# Editing a minibinder against a DUF736 protein

The target is a DUF736 domain-containing protein from Alphaproteobacteria, and the sequence here may be just one domain of it.

Target: MAHIGIFKRKNDGYKGAIRTLALDREIDIIPAVKSDAENAPDYRVLSGEVEIGAGWKRTGERAGDYVALVIDDPSFAYPIRANLFHLERDSDIFHLSWTRPSRRQT

Starting binder, a helical design of 88 residues: SLILLLYYFFDAFYNEYKEYSEEEGLEYFKEILRSFLEEIPKESSKKIYRRLREILKESLKELFKDKEEVAEKALEVFDELVEVIESQ

Predicted complex (target, then binder):
Amino acid sequence: MAHIGIFKRKNDGYKGAIRTLALDREIDIIPAVKSDAENAPDYRVLSGEVEIGAGWKRTGERAGDYVALVIDDPSFAYPIRANLFHLERDSDIFHLSWTRPSRRQT
Amino acid sequence: SLILLLYYFFDAFYNEYKEYSEEEGLEYFKEILRSFLEEIPKESSKKIYRRLREILKESLKELFKDKEEVAEKALEVFDELVEVIESQ
């Protein structure tokens, strides 16, 4: 379990960076175009002009509002599944936290 | 804190369970637990595992109060993971 990024609110989305041993990129999380598809994403995840993933608004009893993210790239062995949590409620800092897949082909 | 982060991931597990299936939710839960347990120093692990189990049991009971069977299966996933880790 790791914090792989730090983000702040920007407009109707978030701006920050993902920093791992292999990835050091500025990331924009911006509102997606509205869709009537079931479970359509609420956010698009961008690195520069390249869309690399999607996000969904979620609400937890303890977590409050957070964003579930899936990020993928041809260079990844597996998609990155992470959550953007507001761990420090008295700040504008959001933590992107990642869990290692156990048996999923991601 | 690490415990607060764990509580937030329990919310993520509950949402995965609700959005997909029991099997998919329990697999995501196993992913969360394995990632968390890998951060625990082995030399101090027994007390930590016991405390985590207490936290987990209470959180699952609260989250799945109308689905106790799912809460019990999730707790079994924890116990199985600890058994595997301790056998290494």

The site combines target strand residues, including Arg58, Tyr66, Arg81 and Phe85, with Met1 and the loops around Arg62, Leu87 and Pro101. All structures and outcomes here are computed, by comparing predicted interfaces, and none is measured. Each variant is built on the baseline, the best design up to that point.

## A12Q and E39F

For the A12Q/E39F variant, predicted affinity declines sharply. Binder Ala12, in helix 1, grazes target Tyr66 and Asn83, while binder Glu39, in helix 2, hydrogen bonds to the backbone of target Met1. Glutamine may crowd the first spot, and a phenyl ring cannot supply that bond, but the variant has no reliable pose to test either idea.

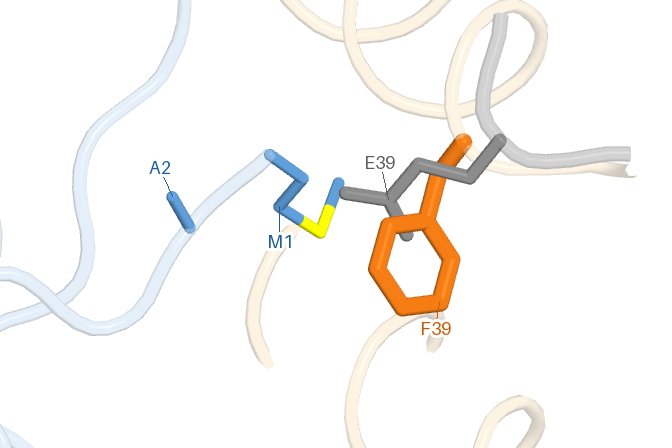
E39F near target Met1 and Ala2, overlaid on the baseline pose, with the old side chain gray, the new one orange and target residues blue. Each close-up shows one of several predicted models, with close polar atoms joined by dashes; the text follows the consensus of the predictions, so the two can differ.

## E31K and L63Q

Once E31K and L63Q are made, the predicted interaction is badly undermined. Binder Glu31 rests against target Pro101 and Ser102, and binder Leu63, in helix 3, just reaches target Glu61. Lysine could be unwelcome beside that arginine-rich Pro101 loop, though the placement is uncertain and either edit could be responsible.

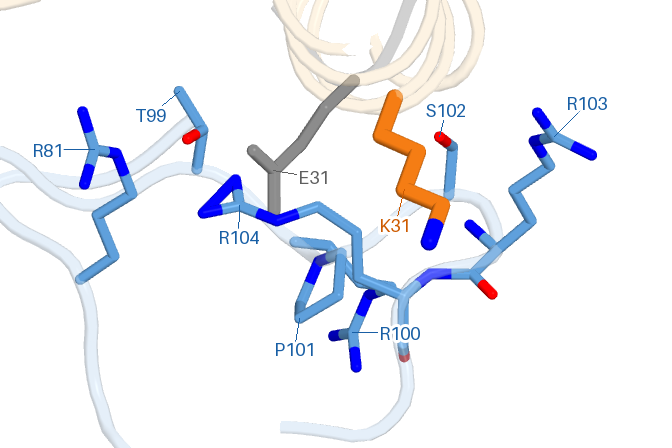
E31K overlaid on the baseline pose, near target Arg81 and Thr99 through Arg104.

## E19Q, E27D, Y28F and E38K

This variant is predicted to bind much worse, with no dependable pose. In the baseline, binder Glu27 forms a salt bridge with target Arg103, and binder Tyr28 lies against target Arg81 and hydrogen bonds to Asn83. Aspartate shortens the reach and phenylalanine lacks the hydroxyl. Binder Glu19 and Glu38 make little or no contact, but replacing them removes negative charge, which may matter against so many arginines.

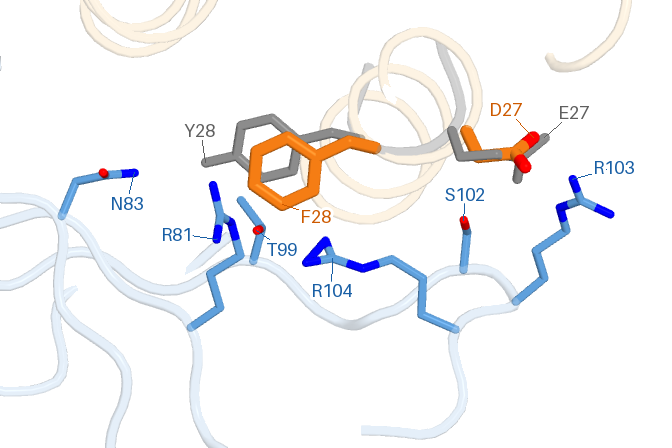
Y28F and E27D overlaid on the baseline pose, with target Arg81, Asn83 and Arg103 among the neighbors.

## N15D and L63Q

The N15D/L63Q variant is expected to lose much of its affinity. Binder Asn15 leans on target Arg58 and hydrogen bonds to Tyr66 and the Thr59 backbone. Aspartate keeps the shape but loses the amide donor. That is only a possible cause, since the pose is unreliable and binder Leu63 again turns polar.

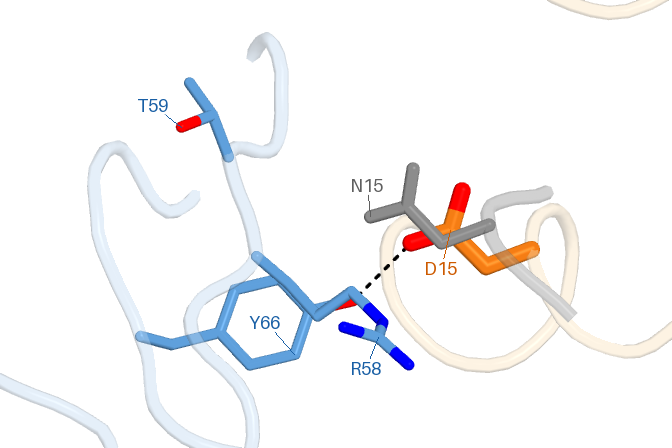
N15D beside target Arg58, Thr59 and Tyr66.

## L5M

Introducing L5M is predicted to lower binding. Binder Leu5 nestles among target Met1, His3, Phe85 and Leu87. Methionine is also hydrophobic, but unbranched and more flexible, and may fit less well in this particular binder. Its contacts cannot be assigned with confidence.

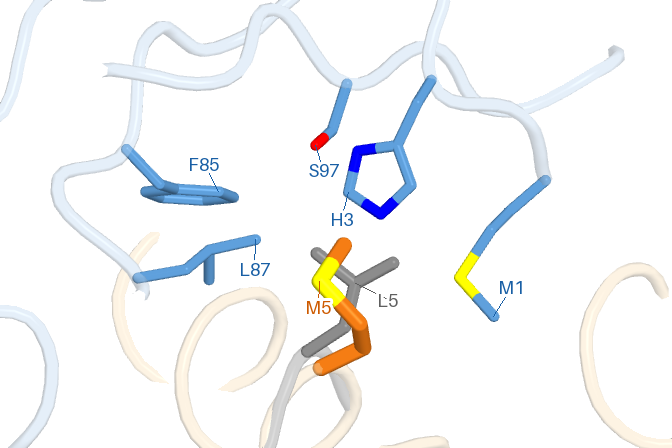
L5M among target Met1, His3, Phe85, Leu87 and Ser97.

## L5R and A12R

For the L5R/A12R variant, computed affinity falls steeply and no convincing pose emerges. Binder Leu5 faces a largely nonpolar patch, and binder Ala12 sits by target Tyr66. Long, charged side chains plausibly suit neither place.

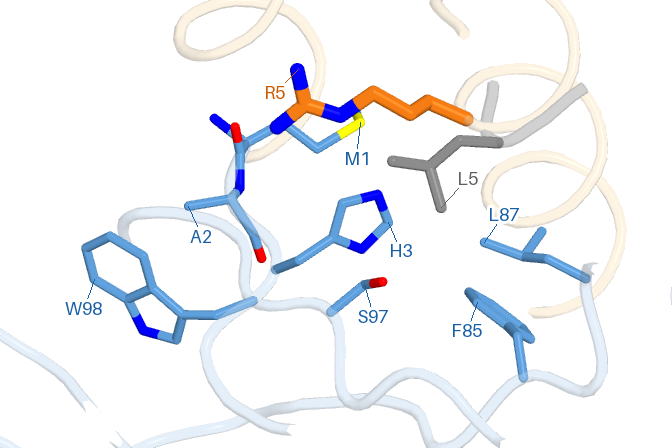
L5R overlaid on the baseline pose, near target Met1, His3, Phe85 and Leu87.

## L5F and E39Q

With L5F and E39Q in place, the modelled interaction is greatly weakened. A rigid ring may be too bulky where binder Leu5 meets target Phe85 and Leu87. Glutamine at binder position 39 could still bond to the target Met1 backbone, but loses its charge. The pose is too uncertain to separate these effects.

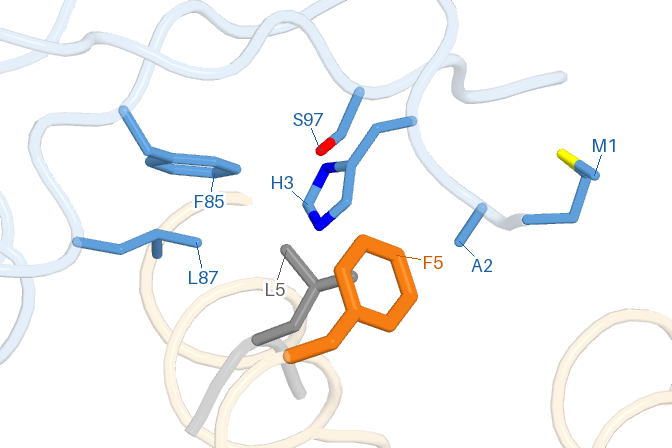
L5F near target Met1, His3, Phe85 and Leu87.

## E23K and E31Q

The E23K/E31Q variant is predicted to bind about as well as the baseline. Binder position 23 stays clear of the target. Binder Gln31 trades glutamate's packing on target Pro101 and Ser102 for contact with Thr99 through Pro101, hydrogen bonding to both the side chain and backbone of Thr99. The negative charge at position 31 therefore looks dispensable, but the starting design remains the baseline.

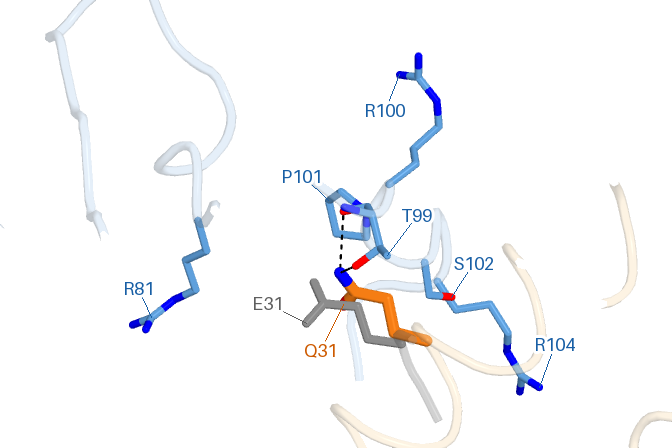
E31Q beside target Arg81, Thr99 through Ser102, and Arg104.

## Y7L, E16D, I32L and S59N

This variant is expected to gain affinity. Binder Leu7 covers target Ala63 as well as Arg62, which tyrosine already touched. Binder Asn59 hydrogen bonds to that arginine, where serine only brushed it. Binder Asp16 loses glutamate's salt bridge to target Arg81 in this model, and Leu32 remains marginal near target Thr99.

Helix 1 contacts also shift: binder Leu4 picks up target Ala63 and Arg89, and binder Tyr8 exchanges target Arg62 for Tyr66, while contacts with target His3 and Ser97 lapse. A better grip on the Arg62 loop may explain the gain, but no edit is isolated. All four enter the baseline.

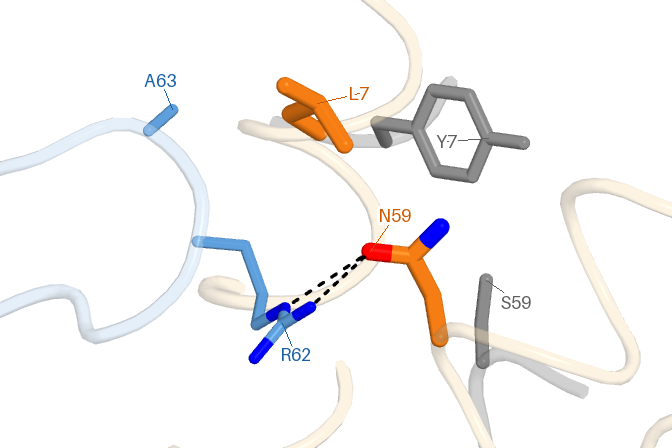
Y7L and S59N beside target Arg62 and Ala63.

## F9E, F10H, E62Q and L63A

Introducing these edits is predicted to lower binding drastically, leaving no trustworthy pose. Binder Phe9 contacts target Met1 and Phe85, an unpromising place for a carboxylate. Binder Phe10, Glu62 and Leu63 all lie against target Arg62, so the other edits probably thin the packing and remove a favorable charge around it.

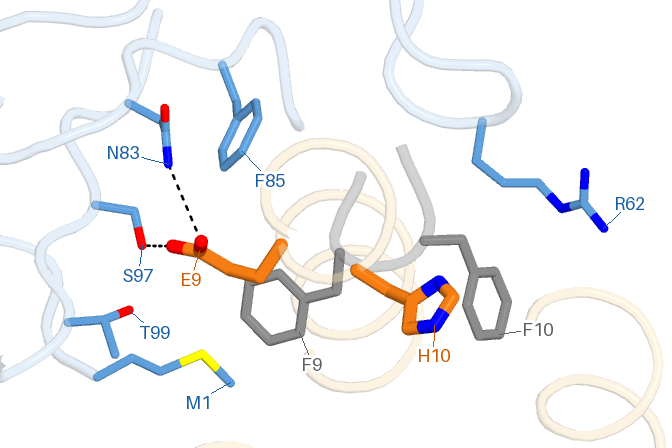
F9E and F10H near target Met1, Arg62, Asn83, Phe85, Ser97 and Thr99.

## L63E

For the L63E variant, predicted affinity drops heavily. Binder Leu63 presses against target Arg62, yet glutamate makes no lasting target contact despite its complementary charge. Binder Leu5 also loses target Met1 and Phe85, and binder Asp11 loses its bond to the target Gly64 backbone. Leucine's nonpolar bulk seems to help seat the wider interface, which would fit the earlier variants containing L63Q or L63A.

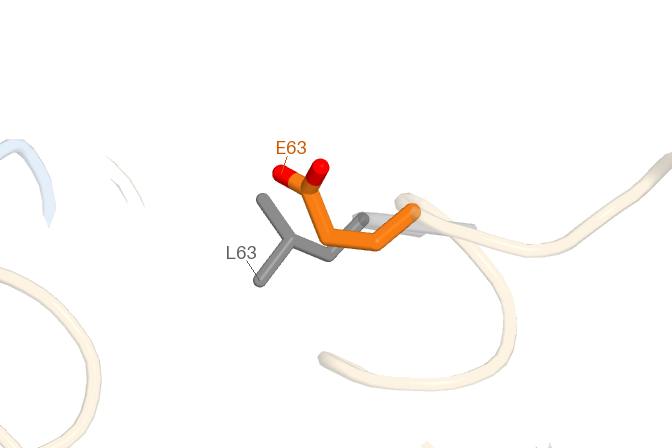
L63E with the old binder overlaid on the new pose, and no target residue close enough to draw.

## N15Q

Once N15Q is made, the computed interaction is weakened. Binder Gln15 lies against target Arg58 but gives up asparagine's hydrogen bonds to target Thr59 and Tyr66, probably because the extra methylene misplaces the amide. Binder Tyr8 gains a bond to the target Asp65 backbone, but binder Asp11, Glu31 and Leu63 each lose contact with part of the site.

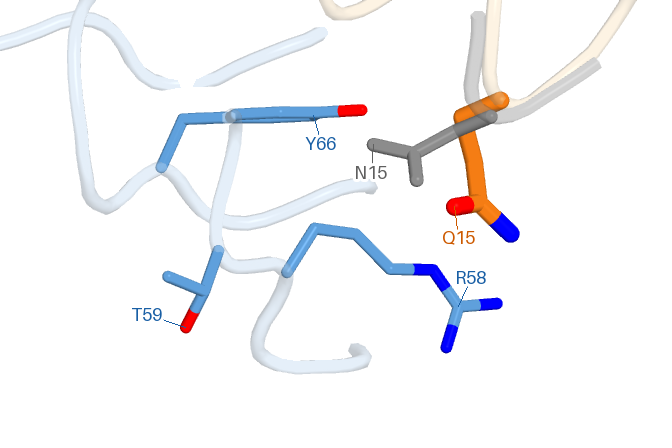
N15Q beside target Arg58, Thr59 and Tyr66.

## Y8D, F10Q, D11S and S35N

This variant is predicted to bind far worse and cannot be placed reliably. Binder Tyr8 spans target Ala63, Tyr66 and Phe85 through Leu87, hydrogen bonding to Arg89 and the His86 backbone. Binder Asp11 bonds to the target backbone from Glu61 through Gly64. Smaller side chains are unlikely to reproduce either network, though the edits to binder Phe10 and Ser35, against target Arg62 and Met1 respectively, may contribute.

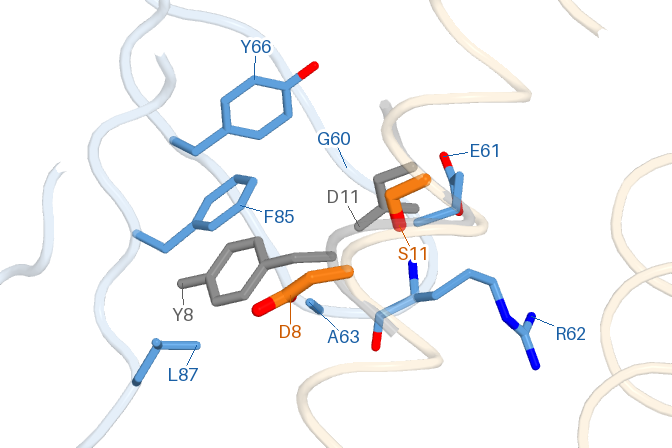
Y8D and D11S overlaid on the baseline pose, near target Gly60 through Ala63, Tyr66, Phe85 and Leu87.

## L5M and S35G

The L5M/S35G variant is expected to gain affinity. Binder Met5 keeps target Met1 and Leu87, although it and binder Phe9 both lose target Phe85. Binder Gly35 replaces serine's packing on target Met1 with a backbone-to-backbone hydrogen bond, and binder Glu31 adds a backbone bond to target Thr99.

Removing the serine side chain may let helix 2 approach more closely. However, L5M alone was unfavorable on a different baseline, so the gain cannot be assigned to S35G. Both edits carry forward.

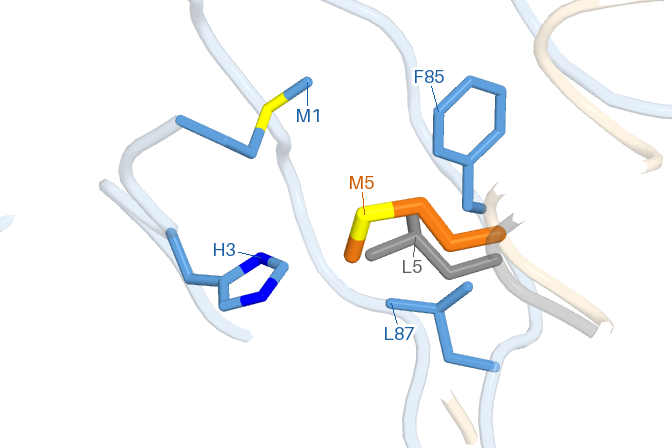
L5M among target Met1, His3, Phe85 and Leu87.

## A12V

Introducing A12V is predicted to raise binding substantially. Binder Ala12 only skims target Tyr66, whereas valine packs against both Tyr66 and Phe85. It appears to fill a small hydrophobic gap, where the glutamine and arginine tried earlier may have been too long or polar. Binder Tyr20 also gains a hydrogen bond to target Asn39. This variant becomes the baseline.

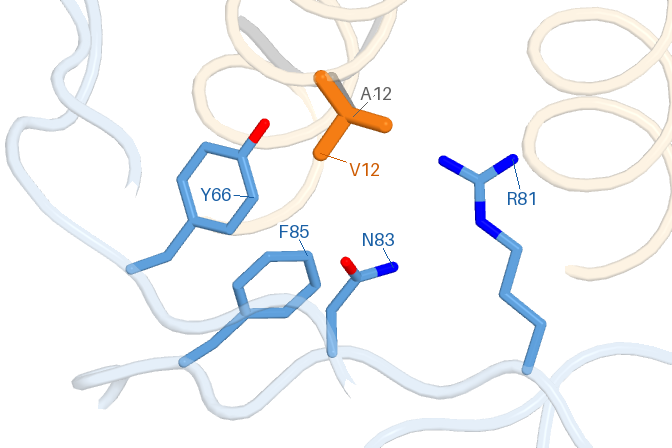
A12V among target Tyr66, Arg81, Asn83 and Phe85.

## L4I

For the L4I variant, predicted affinity holds steady. Binder Ile4 retains leucine's contacts with target Leu87 and Arg89 but misses Ala63. Binder Ser1 and Tyr8 gain bonds to the target backbone, while Tyr20 loses its bond to target Asn39. These changes seem to balance, and the baseline keeps leucine.

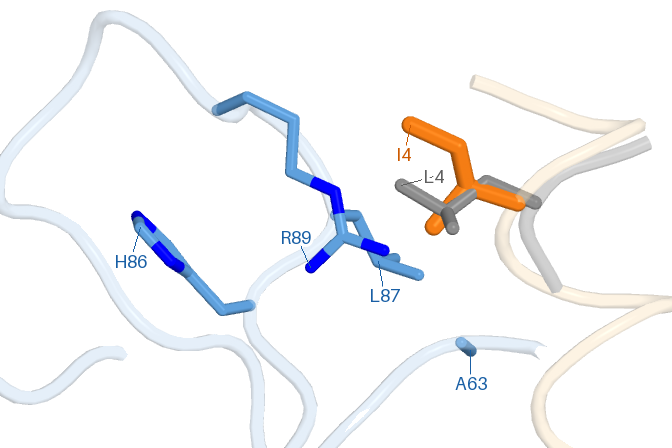
L4I beside target Ala63, His86, Leu87 and Arg89.

## Y8L, D11Y, N15V and E39I

Once these edits are made, the predicted interaction is severely undermined and the pose becomes doubtful. Leucine and valine cannot make the side-chain hydrogen bonds of binder Tyr8 and Asn15, and tyrosine probably cannot fit where binder Asp11 meets the target's Arg62 loop. Binder Glu39 now hardly reaches target Met1, making it a less obvious suspect.

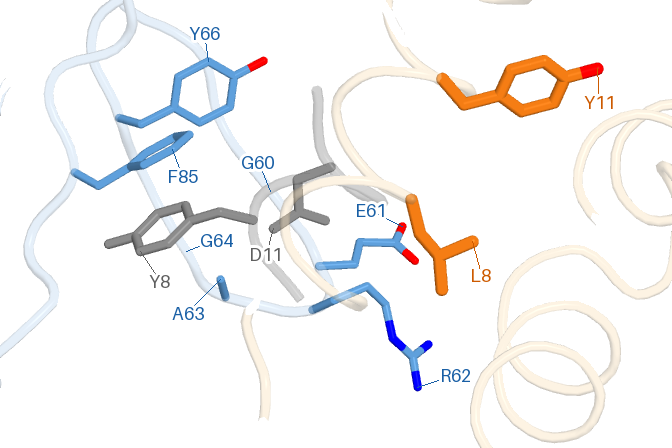
Y8L and D11Y overlaid on the baseline pose, near target Gly60 through Gly64, Tyr66 and Phe85.

## N15H

The N15H variant is predicted to bind about as well as the baseline. Binder His15 loses asparagine's bonds to target Thr59 and Tyr66 but hydrogen bonds to Arg58, which glutamine only leaned on. That may be enough to compensate. Elsewhere, binder Tyr8 gains target Asp65, while Met5 and Tyr20 lose target Met1 and Asn39 respectively. The baseline keeps asparagine.

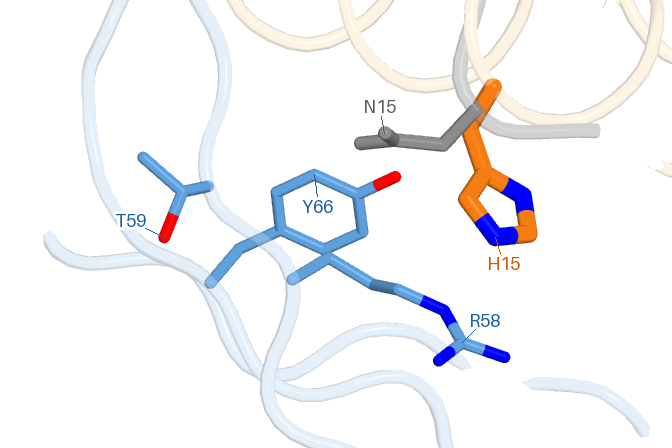
N15H beside target Arg58, Thr59 and Tyr66.

## What this target wants from a binder

The best design carries L5M, Y7L, A12V, E16D, I32L, S35G and S59N. Its interface is modelled with confidence, and it is predicted to bind far better than the starting design.

Final binder: SLILMLLYFFDVFYNDYKEYSEEEGLEYFKELLRGFLEEIPKESSKKIYRRLREILKENLKELFKDKEEVAEKALEVFDELVEVIESQ

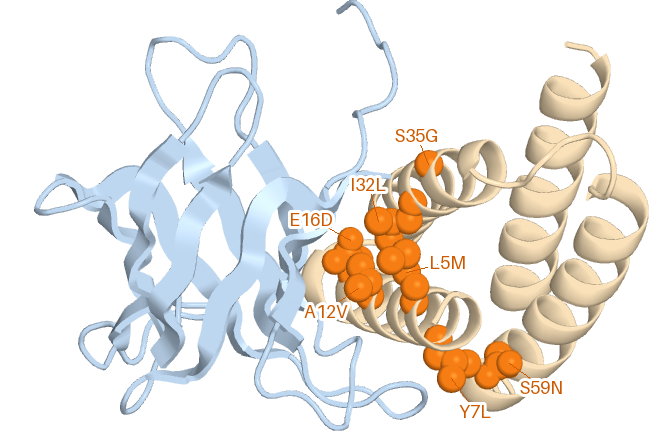
The final complex, with the target pale blue, the binder pale orange and side chains that differ from the start as orange spheres.

The predictions favor a nonpolar face on binder helix 1: leucine or isoleucine at 4, methionine or leucine at 5 depending on context, Phe9 against target Met1, and above all a compact valine at 12 against target Tyr66 and Phe85. Binder Tyr8 and Asp11 supply extensive hydrogen bonding, although neither was edited alone. Position 15 does best with a well-placed hydrogen bonder, asparagine or histidine.

Around target Arg62, the favored arrangement is binder Leu7, Phe10 and Leu63 for packing, with Asn59 for hydrogen bonding. Binder Asp16 does form a salt bridge with target Arg81 in the final model. On helix 2, the best design has Tyr28 bonding to target Asn83, Gly35 meeting the target Met1 backbone, and glutamate at 31, where glutamine also looks acceptable.

The clearest edits to avoid are glutamate at binder position 63 and glutamine at 15. Combined edits also argue, less firmly, against long polar side chains at 12, charge at 5 or 9, and stripping the hydrogen-bonding groups from 8 and 11.